The target was an immunity protein 35 domain-containing protein from Chryseobacterium, or possibly one domain of it, and the binder was a nanobody.

Target sequence: MLTENEILKIAKKYVSESEKDFKTQMVLLEDYIVKKSYGYIFFYTTKAKFENPESEIDIVGNAPFIVERKSGKIVEFGTARSSTYYIEEYEAGRWPLKNF

Starting nanobody: QVQLVETGGGLVQAGGSLRLSCAASGRTDDITVMAWFRQAPGTEREFVALIRVFGTAKYADSVKGRFVISRDNDKNMAYLQMNSLKSEDTAIYYCGARDWRRFRRGYSPSDFDYWGQGTQVTVSS

Predicted starting complex, target first:
């Protein structure tokens, strides 16, 4: 079982690495971290949007993700459905989708 | 549904200390930010402190350096250690919690989704 500090470090690293894909500075939304028995769910956005939440400019593809408490494994949500949907699918063992 | 219950209020002399507790029950996985607010008679409910899941806290200027908020995520508890109490701290103290699905940020009462019944703190001169 990982500690909360180890989990947060993993989440921050994931978000920092996403900056290459989004080509801008990215931040975790600390107000929105959700604790579950199996791990923590994190939300993130651009630093620009965080500092100016009234902006109409936003990005797509920054899906929330789980850091699993047991292993530190990251499970990304999809972007087509609500966060509630993916949480329910993960908890039912249906997310992530199976590979062949 | 989330229920919040405050304990630890009471009468204390100025300069004294009290520790308030807030126990969350029900759908506690829905809670992100926990907070303390207070209300004196004839005033609006005012922000005291909040604490995020990983322990980042924010305080009203009037209590900085005197009050310390903390939380225990495994027990679904939040605490407010109140030191160097003043008569101006006399109020009903309310625990509040934020539901992650609302995507709220801020420190007004409207930014919190669940409330306890309150606990009275009275600071005598």
């Amino acid at each position: 079982m990982l500690t909360e500090n180890e989990i947060l470090k993993i989440a921050k690293k994931y978000v920092s690495e996403s900056e290459k894909d989004f080509k801008t500075q990215m931040v975790l939304l600390e107000d929105y971290i959700v604790k579950k028995s199996y791990g923590y769910i994190f939300f993130y956005t651009t630093k620009a949007k965080f500092e100016n939440p009234e902006s109409e400019i936003d990005i797509v593809g920054n899906a929330p993700f789980i850091v699993e408490r047991k292993s530190g494994k990251i499970v990304e949500f999809g972007t087509a459905r609500s966060s509630t949907y993916y949480i329910e699918e993960y908890e039912a063992g249906r997310w992530p989708l199976k590979n062949f | 549904q989330v229920q919040l219950v405050e304990t630890g209020g009471g009468l204390v002399q100025a300069g004294g200390s009290l520790r308030l507790s807030c126990a969350a029950s029900g759908r506690t996985d829905d809670i992100t930010v926990m907070a303390w607010f207070r209300q004196a008679p004839g005033t609006e409910r005012e922000f005291v402190a909040l604490i995020r899941v990983f322990g980042t806290a924010k305080y009203a200027d009037s209590v900085k350096g005197r009050f310390v908020i903390s939380r225990d995520n495994d027990k679904n508890m939040a605490y407010l250690q109140m030191n160097s109490l003043k008569s101006e701290d006399t109020a009903i103290y309310y625990c509040g919690a934020r539901d992650w699905r609302r995507f709220r940020r801020g420190y007004s009462p409207s930014d919190f989704d669940y409330w306890g019944q309150g606990t009275q703190v009275t600071v005598s001169s």

The site combined helical target residues (E4, L8, E30, D31, Y32, F50, T84, I87, E91), strand residues (V34, K35, K36, Y40, F42) and loop residues I33 and R69. Numbering is sequential along each chain, without antibody conventions. All structures and binding changes were computed rather than measured. Each trial modified the baseline, the best design so far.

Bearing F54V+R104Q, the binder was predicted to bind much less strongly. In CDR2, F54 had packed against target E4, L8, I33, Y40 and F42. Valine kept only L8 and I33, and the pose shifted. CDR3 position 104 merely grazed the target as either residue, so losing the ring from this largely hydrophobic patch seemed the likelier cause.

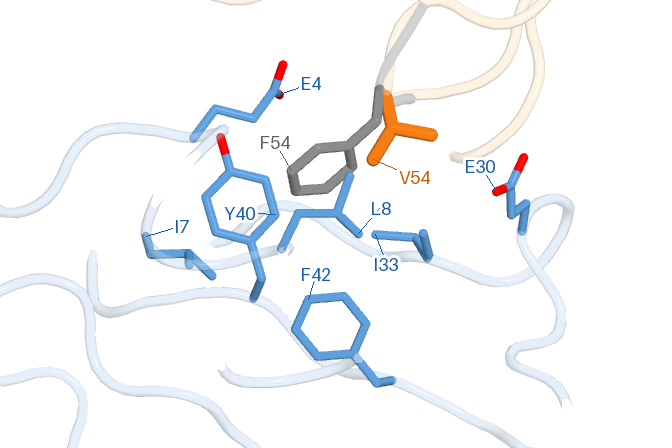
F54V beside target L8, I33, Y40 and F42, with the old side chain gray, the new one orange and target residues blue. Dashes in these pictures mark polar contacts in a single prediction; the text counts only contacts that most of the models share.

If W100L+R105K were made in CDR3, binding would probably be improved. Leucine retained tryptophan's contacts with target V34 and F43, exchanging S83 and I87 for Y32. Lysine gave up arginine's hydrogen bond to the target F50 backbone and lay loosely by D31 and Y32. In CDR1, D29 gained a backbone hydrogen bond and D30 a salt bridge, both to target K36. This trial could not apportion credit, but the pair became the baseline.

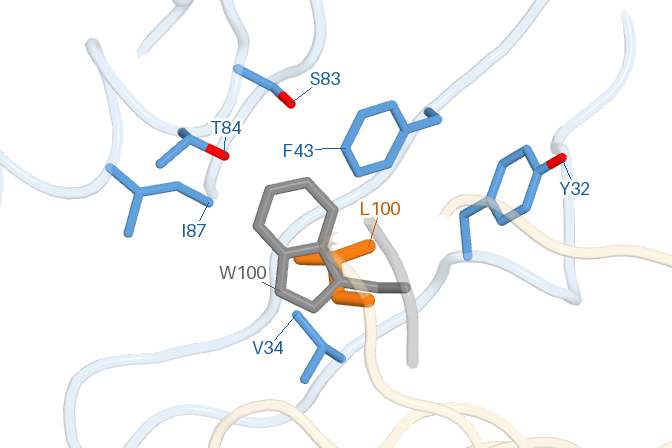
W100L among target Y32, V34, F43 and I87.

Variant T32Y behaved in the model as a severely compromised binder. This CDR1 threonine had hydrogen-bonded to the target D31 backbone while resting against target Y32 and V34. The variant could not be placed reliably, perhaps because a large ring did not fit so near the target's main chain.

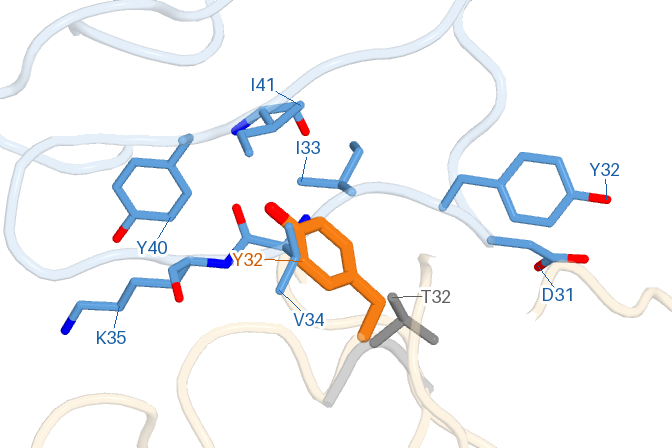
T32Y, laid onto the earlier design's pose, near target D31, Y32 and V34.

With D29P+T32V in CDR1, predicted binding fell sharply, and no dependable pose emerged. Proline removed the carboxylate that paired with target K36 and constrained the loop. Valine kept threonine's shape but lacked a hydroxyl to offer the target D31 backbone. Either change could have been responsible.

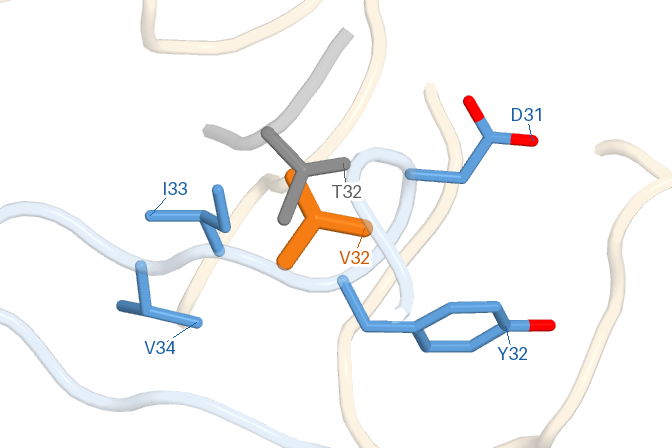
T32V beside target D31, Y32, I33 and V34.

Making R52K would probably weaken binding greatly. The CDR2 arginine had lain against target E30 and D31, forming a salt bridge with the latter. Lysine preserved the charge, yet its placement was uncertain, suggesting that this acidic pair needed arginine's reach or its broad guanidinium group.

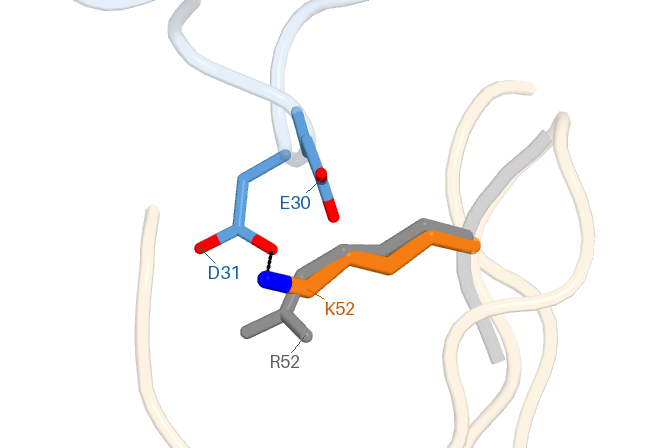
R52K next to target E30 and D31.

Variant V33Y was modelled as a far poorer binder. The small CDR1 valine had packed against target D31, and tyrosine left no convincing complex. Its bulk may have crowded the spot where binder R52 also met that aspartate.

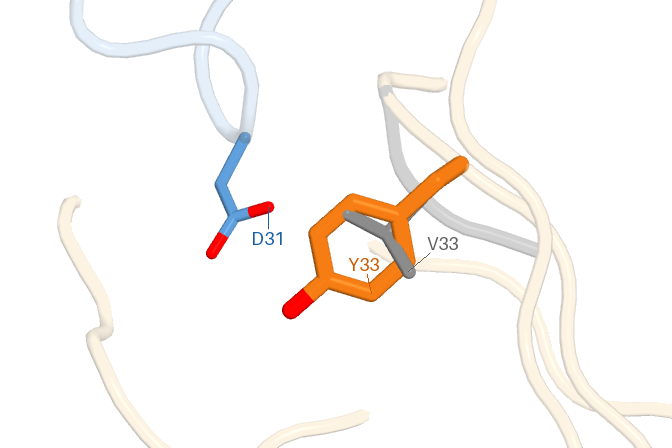
V33Y next to target D31.

Carrying V53I+R101K, the binder was expected to bind much more weakly. V53 in CDR2 had rested on target I33 and Y40, whereas R101 in CDR3 only brushed T84 and E88. Both changes were conservative, yet the binding mode became uncertain. An extra carbon at a snug position 53 was a plausible but untested explanation.

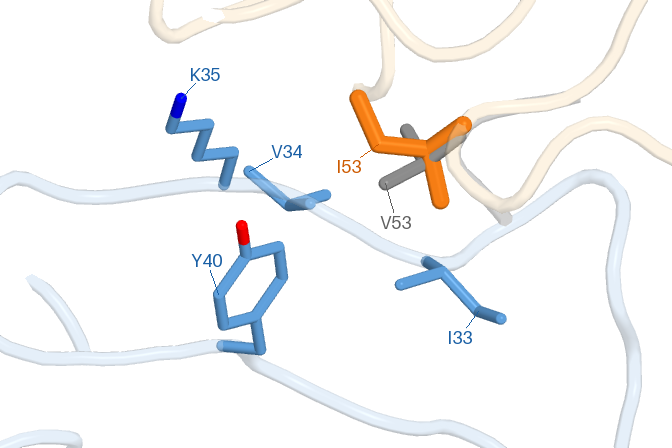
V53I among target I33, V34, K35 and Y40.

If L100W restored the original tryptophan, binding would probably be compromised. The larger ring touched target V34, T84 and I87 in place of Y32, V34 and F43, and binder D29 lost its hydrogen bond and salt bridge to target K36. This isolated a preference for leucine alongside binder K105, perhaps because it let CDR1 settle against the target.

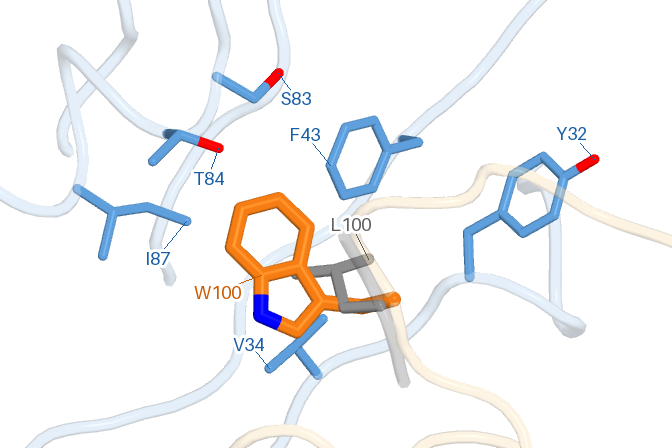
L100W among target V34, F43, T84 and I87.

Variant T56H+R101Q behaved computationally as a weaker binder. Histidine kept the CDR2 threonine's hydrogen bond to target E30 and added packing, while glutamine at 101 still brushed T84 but no longer E88. Binder F103 regained a backbone hydrogen bond to target Y32, and binder T32 left target V34. These mixed shifts did not clearly explain the decline.

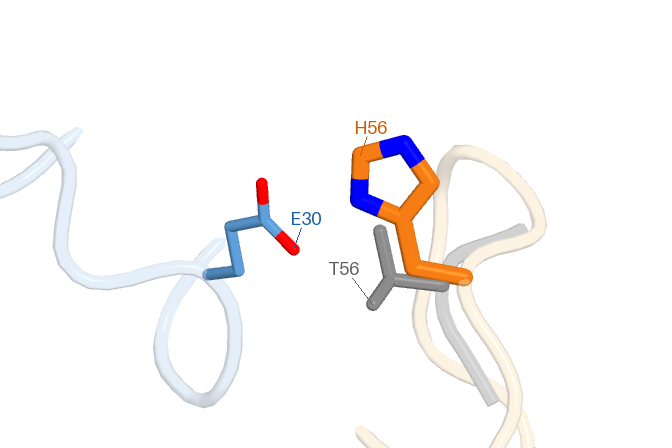
T56H beside target E30.

Bearing V33P, the binder had much weaker predicted binding and no trustworthy pose. Proline replaced the valine lying against target D31. Since tyrosine had also fared badly here, the position probably depended on both valine's compact shape and the backbone geometry it allowed.

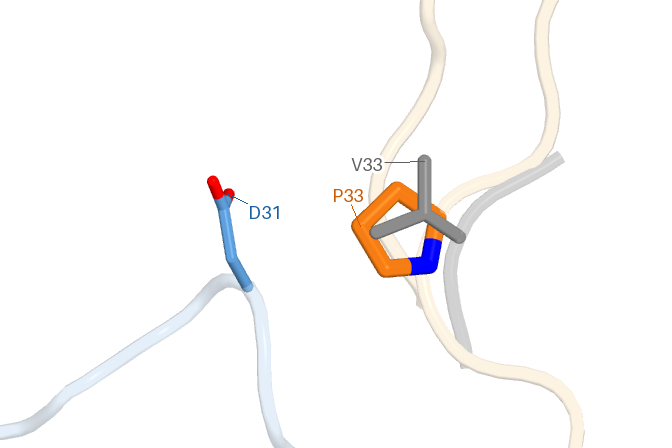
V33P beside target D31.

Were T32P+F103G introduced, binding would probably suffer greatly. Proline still packed on target Y32 and V34 but lost the hydrogen bond to D31. Glycine stripped away the CDR3 ring that had met target Y32 and F43. Binder D29 and framework N73 also lost hydrogen bonds to target K36 and E4, respectively. The damage could not be assigned to one change.

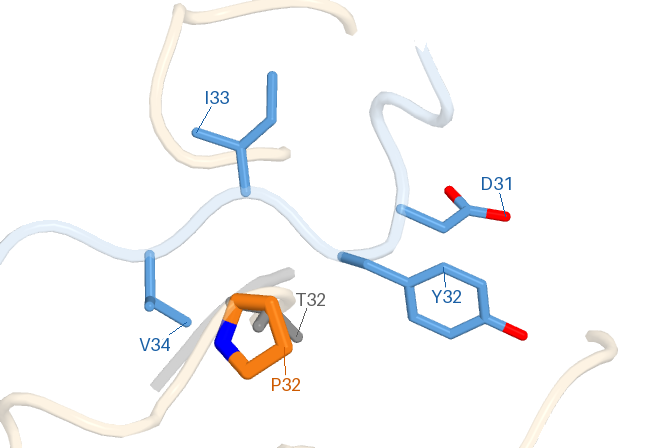
T32P near target D31, Y32, I33 and V34.

Variant F54W+K105Y was a far weaker binder in the prediction, with no reliable placement. Tryptophan may have overfilled the patch around target L8, I33, Y40 and F42 that phenylalanine had occupied. However, tyrosine also removed a positive charge near target D31, so the cause remained unresolved.

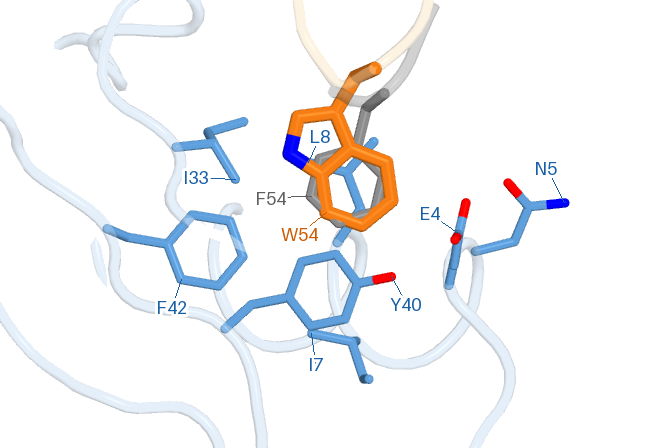
F54W among target E4, L8, I33, Y40 and F42.

With V53P+F103L, the binder was predicted to bind far less strongly, and its pose was unresolved. Proline may have distorted CDR2 where valine met target I33 and Y40, while leucine offered no aromatic face to target Y32 and F43. The two effects were not separated.

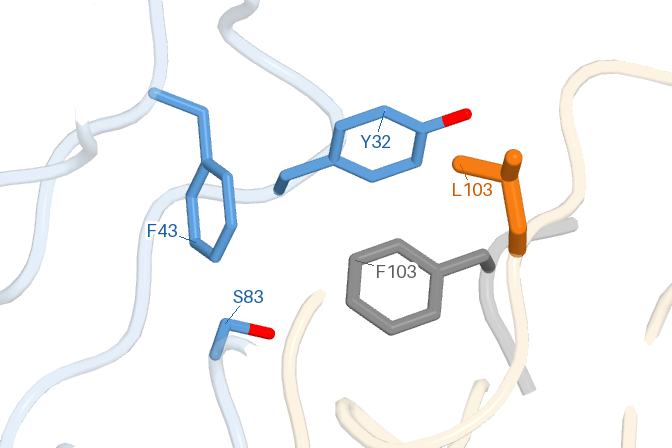
F103L, laid onto the earlier design's pose, near target Y32, F43 and S83.

If S108K were made, binding would probably be essentially untouched. Neither serine nor lysine at this CDR3 position made lasting contact with the target, so the added charge apparently found no partner. The baseline was kept.

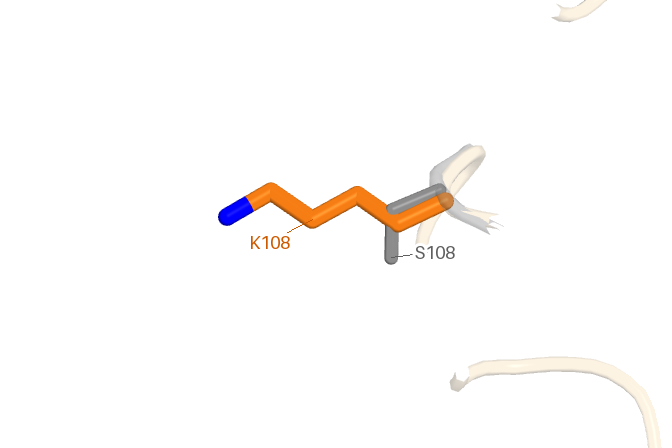
S108K, with no target residue close enough to be drawn.

Variant R104Q behaved as an improved binder in the model and became the baseline. Arginine had only grazed target Y32, and glutamine made no persistent contact, so the benefit was probably indirect. Binder N73 regained packing on target K35, and F103 its backbone hydrogen bond to target Y32. Meanwhile, binder T32 lost its contacts with target D31 and V34, and L100 left target Y32. The result further implicated F54V in the first trial, although the background differed.

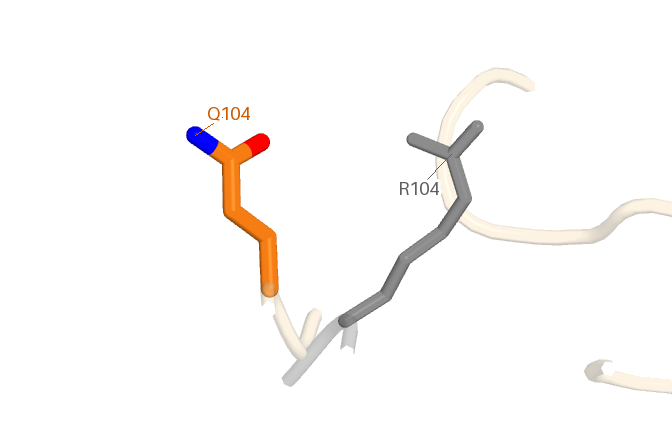
R104Q, with no target residue near enough to be shown.

Bearing T56Y, the binder was expected to bind much less strongly. Threonine had hydrogen-bonded to target E30, and although tyrosine also carries a hydroxyl, the variant had no credible pose. Together with the histidine variant, this suggested that a small polar residue suited the position.

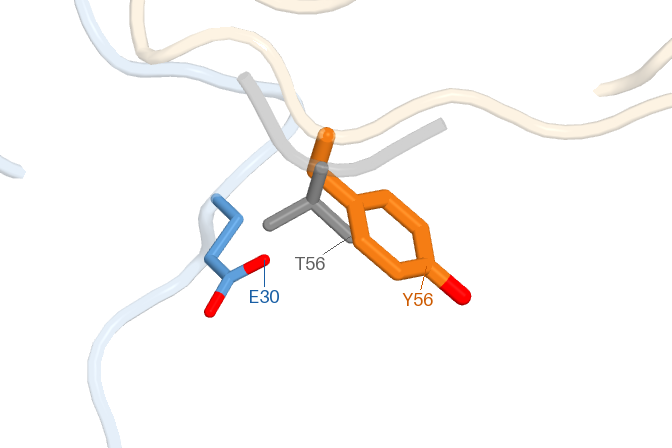
T56Y beside target E30.

The best design carried W100L+R104Q+R105K. It was predicted to bind better than the start, with moderate confidence in its interface.

Final nanobody: QVQLVETGGGLVQAGGSLRLSCAASGRTDDITVMAWFRQAPGTEREFVALIRVFGTAKYADSVKGRFVISRDNDKNMAYLQMNSLKSEDTAIYYCGARDLRRFQKGYSPSDFDYWGQGTQVTVSS

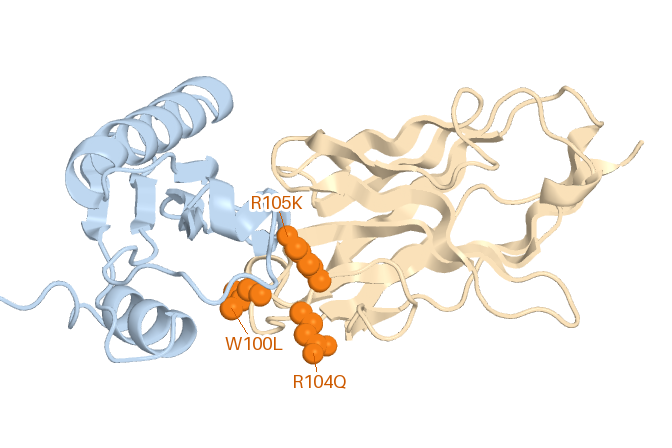
The whole final complex, with the target pale blue, the binder pale orange and side chains differing from the start as orange spheres.

For this target, the predictions favored a closely fitted hydrophobic center with charged partners around it. Binder F54 covered target L8, I33, Y40 and F42, with compact V53 beside it. Target E30 and D31 were best served by arginine at binder position 52, valine at 33 and threonine at 56, with K105 adding a salt bridge to D31 in the final model. Binder D29 and D30 paired with target K36, although D29 also lay near the like-charged target E91. Framework D74 paired with target K35, and N73 hydrogen-bonded to target E4.

In CDR3, the models preferred leucine to tryptophan at 100, near target V34 and I87, and glutamine to arginine at 104. Binder T32 and F103, both contacting target Y32, were best retained. The predictions argued against bulky rings at binder positions 32, 33 and 56, proline in the contacting parts of CDR1 and CDR2, and resizing F54, though several of those changes were tried only in pairs. Even a charge-preserving swap at binder R52 was predicted to be costly.